Scientist: Which surface does the binder cover on this peptidoglycan binding domain-containing protein from Streptomycetaceae?

The target sequence is: MSNKKAKSVLVGAAAGMALVLGAGTASANPGAAYIGYGHVTSGTPVWCVQQMLNYIAGQRHPGPPAPAALNLDSSFGPATYNMVVWLQTAYNSQSGVTRLDVDGDVGPATGSVILSWAQRDYYQDYCKAYVPSYS

The starting design, a 69-residue minibinder, is: MSEEERRAIEASLSPEQRKLHPALFDRFIEAKKAEGPVTQEEGLALFDRALRLVAEDPDAARALYERLQ

The predicted pose of the binder on its target:
């Protein structure tokens, strides 16, 4: 039993161990991994992006003001695209970060940022199974 | 519903109920979309409604899921 340096506590890393199945659908299924035009455009993954982006927009954040809050309709359309672009732009406005592609797609890099910035949103814990991320 | 109540309910779900909640919730969202926009407040309320039904009466939740095709 190696000593746990408390870094990350429990974390999602632990999740990689057990329940894959309930969460295994969050793994990289090629057609479902990315959320955005040409990828997953409907359903719970999109709802989760919409909810967490609304949460993030209501918090203190870097970069420009957020667009209007999204309807939570589980449909990836122009408003959701613009909000993802906003999130990518806001993240990139910080010095010293590894920049995101500003493409309106939620792949693992953008998904990791969304999950990190929505960490205090109640729905984040539910949603992390549906949004691609590095872990 | 409060965040504390939601967490307590989610912690009590069986694996089967945990799968059923997002499935039913998605059907609730789709049904609401057919009638008009789904605002943020409405989307959050549908999340809670599906969660409560799945927890309190999973057989009824499954039956409703099948009916809302």
């Amino acid at each position: 039993m190696s000593n746990k340096k408390a870094k990350s506590v429990l974390v999602g890393a632990a999740a990689g161990m057990a329940l894959v199945l309930g969460a295994g659908t969050a793994s990289a299924n090629p057609g479902a991994a990315y959320i955005g035009y040409g990828h997953v455009t409907s359903g719970t993954p999109v709802w989760c992006v919409q909810q967490m982006l609304n949460y993030i927009a209501g918090q203190r954040h870097p970069g420009p003001p957020a667009p209007a809050a999204l309807n939570l309709d589980s449909s990836f359309g122009p408003a959701t695209y613009n909000m993802v672009v906003w999130l990518q732009t806001a993240y990139n406005s910080q010095s010293g970060v590894t920049r995101l592609d500003v493409d309106g797609d939620v792949g693992p890099a953008t998904g990791s940022v969304i999950l990190s910035w929505a960490q205090r949103d109640y729905y984040q814990d539910y949603c992390k199974a549906y949004v691609p991320s590095y872990s | 519903m409060s965040e504390e109540e939601r967490r307590a309910i989610e912690a009590s779900l069986s694996p089967e109920q945990r799968k059923l909640h997002p499935a039913l919730f998605d059907r609730f969202i789709e049904a609401k979309k057919a009638e008009g926009p789904v605002t943020q407040e409405e989307g959050l309320a549908l999340f809670d409604r599906a969660l409560r039904l799945v927890a309190e009466d999973p057989d009824a939740a499954r039956a409703l899921y099948e009916r809302l095709q």

Colleague: It covers a largely aromatic patch and a neighboring loop. The target's helices contribute Trp47, Gln51, Asn54, Tyr123, Asp125 and Tyr126, with Tyr122 in a loop close by, and another target loop carries Leu72, Asp73 and Ser75. Every structure and binding outcome here is computed from a model of the interface, not measured.

Scientist: Take the binder mutation G43N. Gly43, in helix 3, only grazes the target's Trp47 and Leu72.

Colleague: It is predicted to weaken binding greatly, and the binder has no reliable placement. Glycine probably lets the helix lie close to those residues, leaving little room for a side chain.

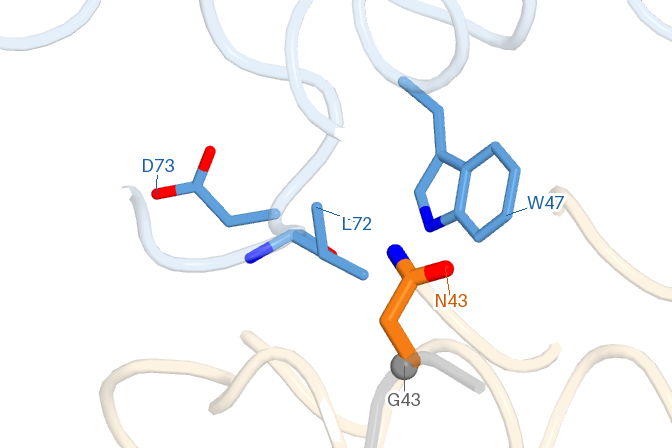
Close-up of G43N near target Trp47, Leu72 and Asp73, with the old side chain gray, the new one orange and target residues blue. These views use one predicted model apiece and draw its polar contacts as dashes; the text counts only contacts that most of the models share.

Scientist: What about R6Q? Arg6, in helix 1, rests against the target's Tyr122.

Colleague: That variant ranks worse. Gln6 still touches Tyr122, but the binder's Glu10 loses its hydrogen bond to that tyrosine. The longer, charged arginine may help organize this corner.

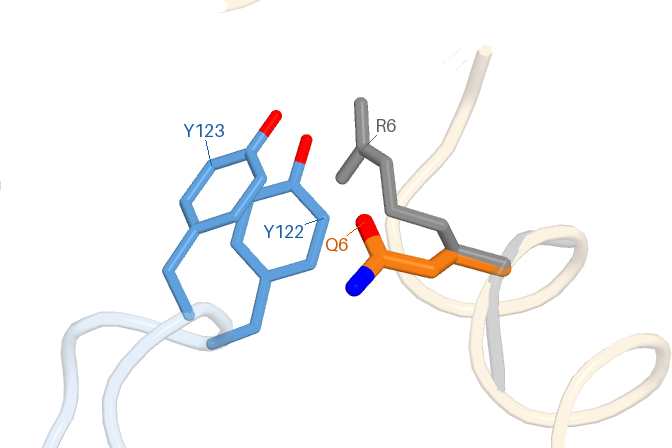
R6Q with target Tyr122 and Tyr123.

Scientist: And K19R, in helix 2, where lysine makes no lasting target contact?

Colleague: It is predicted to be neutral, so the starting design stays. The pose shifts and the binder's Lys33 gains a hydrogen bond to the backbone of target Asp73, but Arg19 makes no lasting contact either, which may explain the indifference.

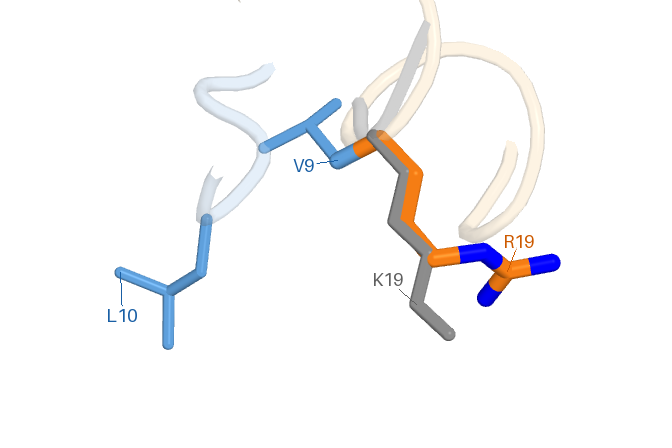
K19R with target Val9 and Leu10.

Scientist: F25Y adds a hydroxyl to a helix 2 ring that lies against the target's Trp47. How does it fare?

Colleague: It is computed to be highly unfavorable, with no trustworthy pose. The hydroxyl may be crowded, or buried without a hydrogen-bonding partner.

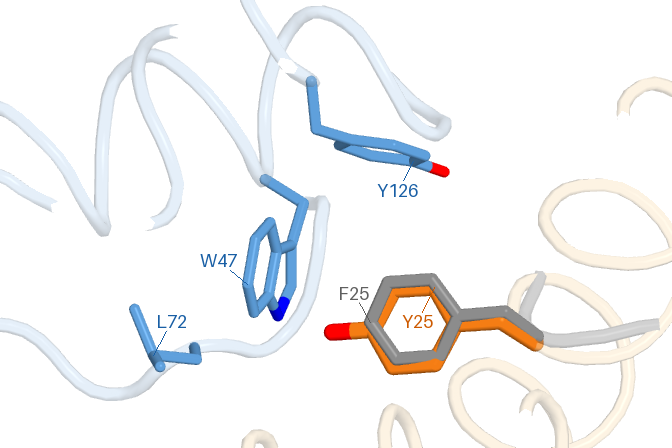
F25Y with target Trp47, Leu72 and Tyr126.

Scientist: Consider E10V+G43T. Glu10, in helix 1, hydrogen bonds to the target's Tyr122, and Gly43 skims its Trp47 and Leu72.

Colleague: The pair ranks far worse, and its placement is uncertain. Valine cannot make that hydrogen bond, and threonine adds branched bulk where space seems scarce. Either could be responsible.

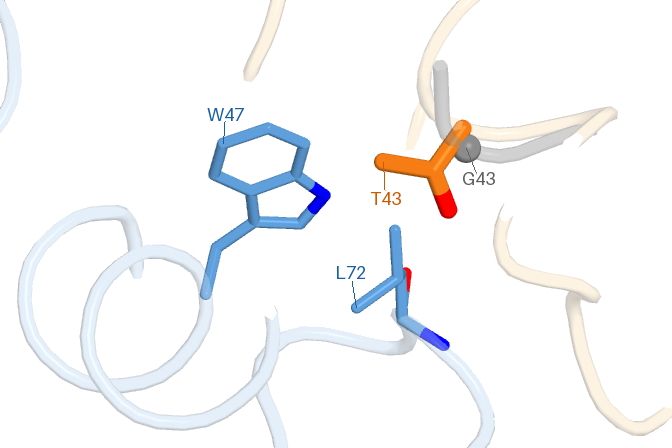
G43T with target Trp47 and Leu72.

Scientist: What happens with I29L+F47L? Ile29, in helix 2, touches the target's Asp73, while Phe47, in helix 3, meets its Trp47, Tyr123 and Tyr126.

Colleague: This is a much poorer predicted binder, without a dependable pose. Removing a ring from that aromatic cluster is a plausible cause, but the altered branching at position 29 could also matter.

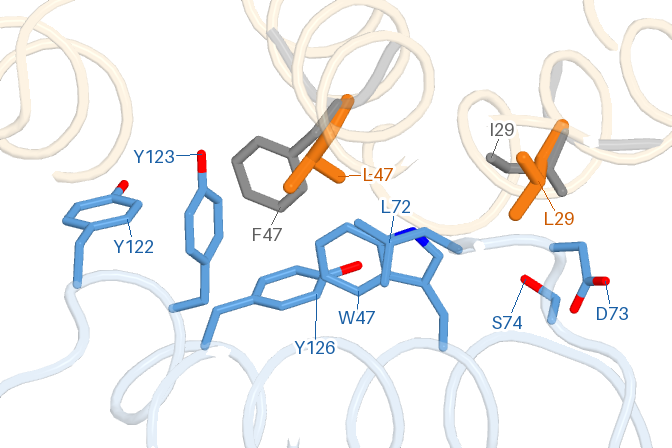
I29L+F47L with target residues including Trp47, Asp73, Tyr123 and Tyr126.

Scientist: How about V38R? Val38, in a binder loop, sits against the target's Leu72 and Asp73, and shares a backbone-to-backbone hydrogen bond with Leu72.

Colleague: It is predicted to be severely deleterious, and the complex cannot be modelled with confidence. Arginine has the same backbone atoms, but its long, charged side chain may disrupt the snug fit that lets the two loops pair.

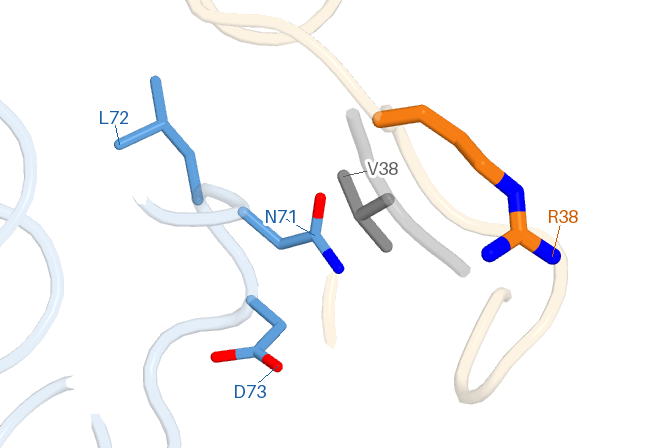
V38R with target Asn71, Leu72 and Asp73.

Scientist: And L44Q? Leu44, in helix 3, contacts the target's Trp47, Leu72 and Tyr123.

Colleague: It ranks better and becomes the best design so far. Gln44 keeps the Tyr123 contact and hydrogen bonds to target Gln51, so an amide seems to suit this polar edge of the patch. The pose also shifts: binder Arg6 hydrogen bonds to the backbone of target Tyr122, and Arg7 leaves that tyrosine for a salt bridge with target Asp125, while Glu10 loses its Tyr122 bond. The gain may be spread across these changes.

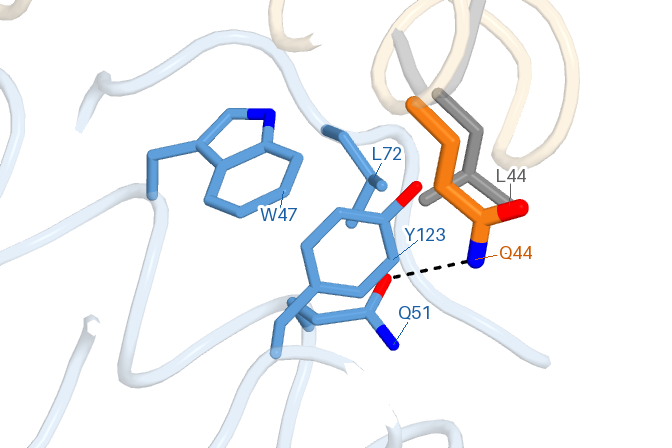
L44Q with target Trp47, Gln51, Leu72 and Tyr123.

Scientist: With Gln44 in place, what does H21Q do? His21, in helix 2, leans on the target's Tyr126.

Colleague: The variant ranks far worse and has no convincing pose. In this setting, glutamine may fail to replace the contact between the two rings.

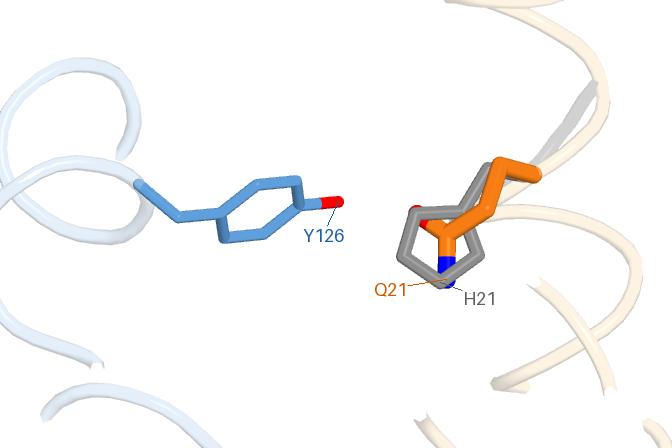
H21Q with target Tyr126.

Scientist: E3F+R7M changes helix 1 twice. Glu3 touches the target's Tyr122, and Arg7 forms the salt bridge with its Asp125.

Colleague: Together they are predicted to weaken binding sharply, leaving the placement unresolved. Methionine cannot pair with a carboxylate as arginine does, and phenylalanine may fit poorly at the helix tip, but their effects cannot be separated.

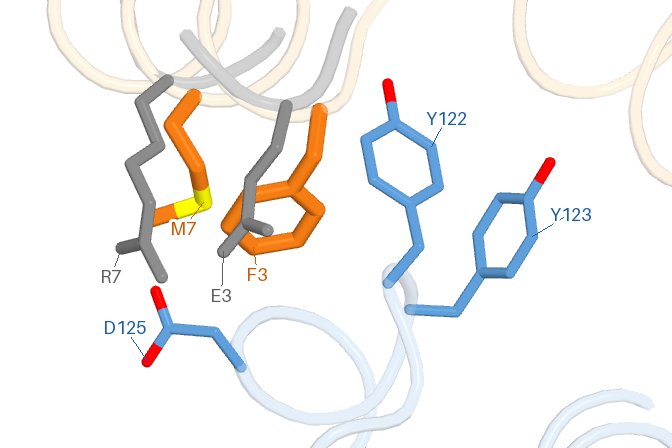
E3F+R7M with target Tyr122, Tyr123 and Asp125.

Scientist: What of F25L+K33R, both in helix 2? Phe25 contacts the target's Trp47, and Lys33 lies along its Asp73 and hydrogen bonds to its Ser75.

Colleague: That combination is computed to be very unfavorable, and no reliable complex emerges. Leucine offers the tryptophan no flat face, while arginine keeps the charge but has a broader tip. Either difference might spoil the fit.

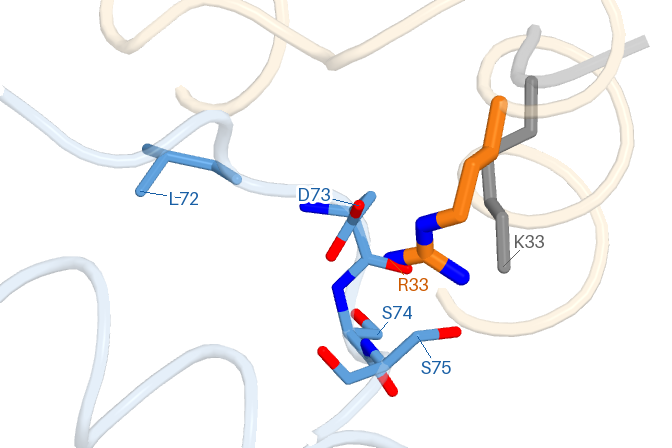
K33R with target Leu72, Asp73, Ser74 and Ser75.

Scientist: Take R18K+Q44L. Arg18, in helix 2, has no persistent target contact, while Gln44 bonds to the target's Gln51 and touches its Tyr123.

Colleague: It is a poorer predicted binder. Leu44 regains its original contacts but gives up the Gln51 bond, and Lys18 stays out of contact. In the shifted pose, binder Arg6 trades its bond to the Tyr122 backbone for one to Tyr123, and Arg7 lies less closely against Asp125. This fits the earlier preference for glutamine, although R18K may contribute.

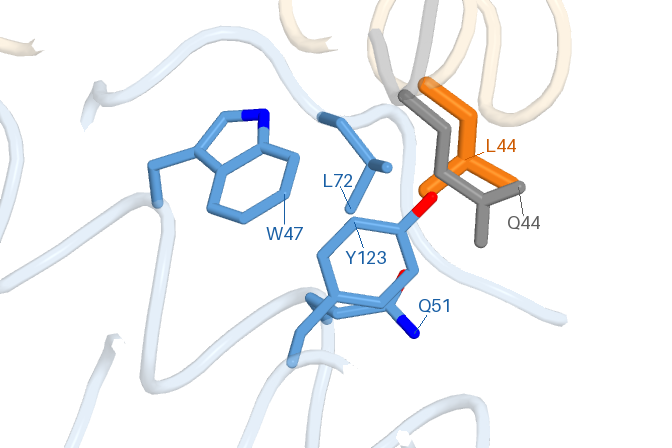
Q44L with target Trp47, Gln51, Leu72 and Tyr123.

Scientist: And Q40W? Gln40, in helix 3, now hydrogen bonds to the target's Asn54 and touches its Leu72.

Colleague: It is predicted to strengthen binding, making this the best design so far. Trp40 hydrogen bonds to target Gln51 and spreads over Asn54, Tyr55, Ala69 and Leu72. The pose shifts and binder Arg7 loses some contact with Asp125, but the indole probably compensates by covering more surface while still offering a hydrogen-bond donor.

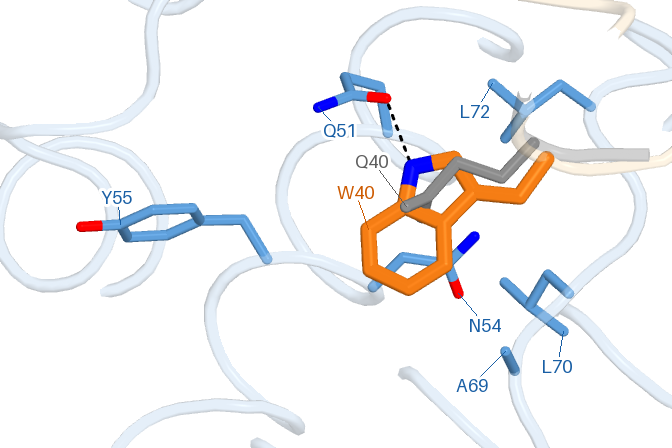
Q40W with target Gln51, Asn54, Tyr55, Ala69, Leu70 and Leu72.

Scientist: From that design, how does G43M fare? Gly43 still only brushes the target's Trp47 and Leu72.

Colleague: It ranks far worse, with no credible pose. Asparagine and methionine differ in polarity yet fare alike, which suggests that the trouble is having a side chain here.

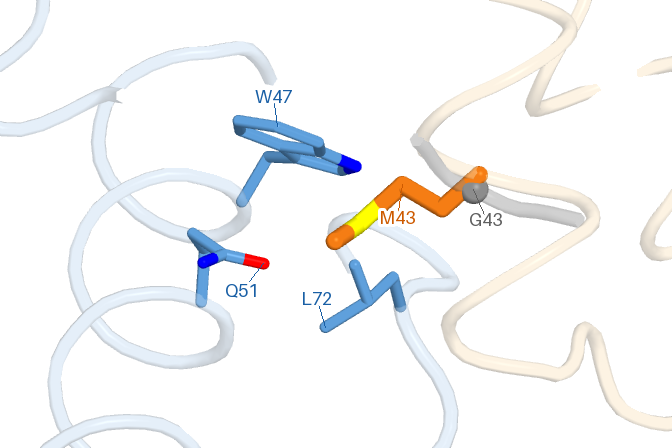
G43M with target Trp47, Gln51 and Leu72.

Scientist: What does H21Q do now that Trp40 is present? His21 still rests on the target's Tyr126.

Colleague: It is predicted to be strongly deleterious. The pose shifts and Gln21 hardly reaches Tyr126, so the ring contact appears to be lost with nothing in exchange.

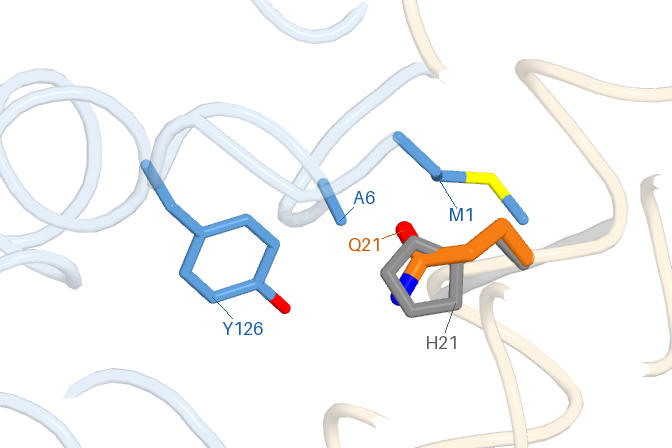
H21Q with target Met1, Ala6 and Tyr126.

Scientist: And H21Q+P37T? Besides His21 on the target's Tyr126, this changes Pro37, a loop residue that just skims the target's Asn71.

Colleague: The pair is computed to be favorable and becomes the best design so far. In a shifted pose, Gln21 both touches Tyr126 and hydrogen bonds to it, and binder Glu10 also reaches that tyrosine. Since H21Q alone ranks far worse on the same design, P37T makes the difference here, yet Thr37 still only skims Asn71, so its contacts don't explain why. Replacing the rigid proline may let the binder settle differently. P37T is untested by itself.

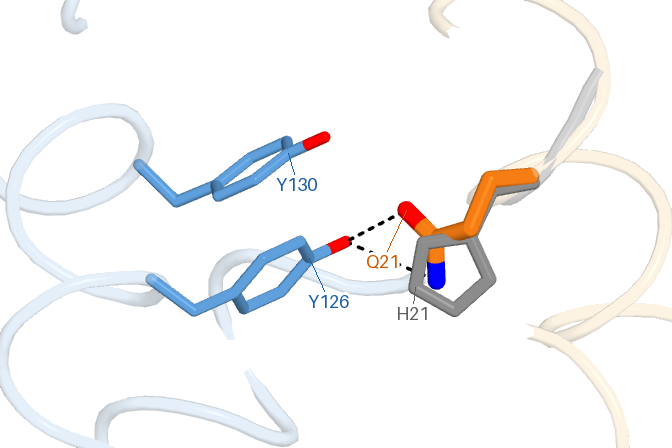
H21Q with target Tyr126 and Tyr130.

Scientist: What about R7A? In this design, Arg7 lies against the target's Asp125 and forms a salt bridge with it.

Colleague: Predicted binding weakens greatly. Ala7 holds no lasting contact, the pose shifts, and binder Lys33 loses its bond to the backbone of target Asp73. The salt bridge probably helps position the whole binder.

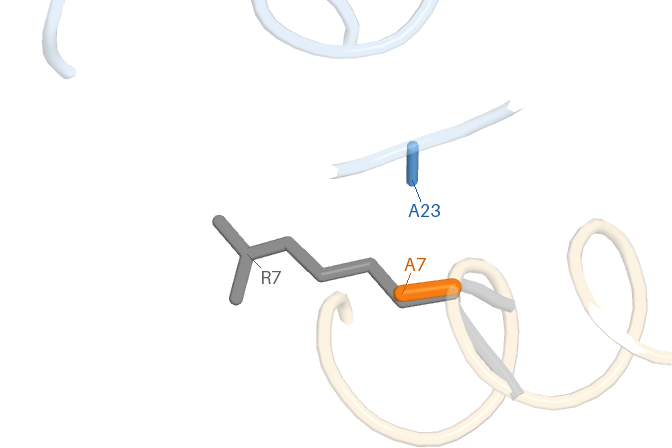
R7A with target Ala23.

Scientist: And K33T? Lys33 runs along the target's Asp73 and hydrogen bonds to its backbone.

Colleague: That is a far poorer predicted binder, whose placement is unclear. Threonine is probably too short to reach the loop, lacks a charge to complement the aspartate, and suits a helix less well.

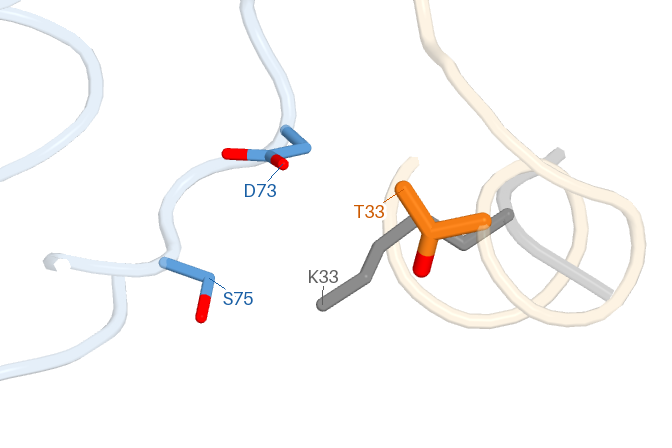
K33T with target Asp73 and Ser75.

Scientist: Which design is best overall?

Colleague: The one carrying H21Q+P37T+Q40W+L44Q. It ranks far better than the start, and its interface is predicted with confidence.

Its sequence is: MSEEERRAIEASLSPEQRKLQPALFDRFIEAKKAEGTVTWEEGQALFDRALRLVAEDPDAARALYERLQ

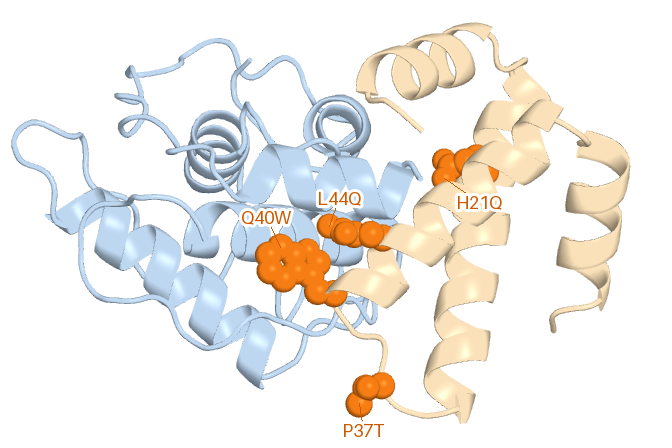
The whole final complex, with the target pale blue, the binder pale orange and the side chains that differ from the start as orange spheres.

Scientist: So what does this target want from a binder?

Colleague: The predictions favor an aromatic core with well-placed polar groups around it. Binder Phe25 and Phe47 meet the target's Trp47, with Phe47 also reaching Tyr123 and Tyr126, and binder position 43 does best as glycine. Beside that core, they favor a broad ring at position 40 and an amide at 44, with Trp40 and Gln44 both hydrogen bonding to target Gln51.

At one edge, they favor arginines at binder positions 6 and 7, for the target's Tyr122 and Asp125. At the other, they favor a compact Val38 paired with target Leu72 and a long, charged Lys33 reaching target Asp73. Binder Gln21 suits target Tyr126 only in the variant that also has Thr37; with Pro37, histidine is preferred.

The changes to avoid, by these predictions, are added bulk at binder position 43, a hydroxyl on Phe25, arginine at 38, and shorter, uncharged side chains at 6, 7 or 33. Replacing either core phenylalanine with leucine also looks risky, though that evidence comes only from paired mutations.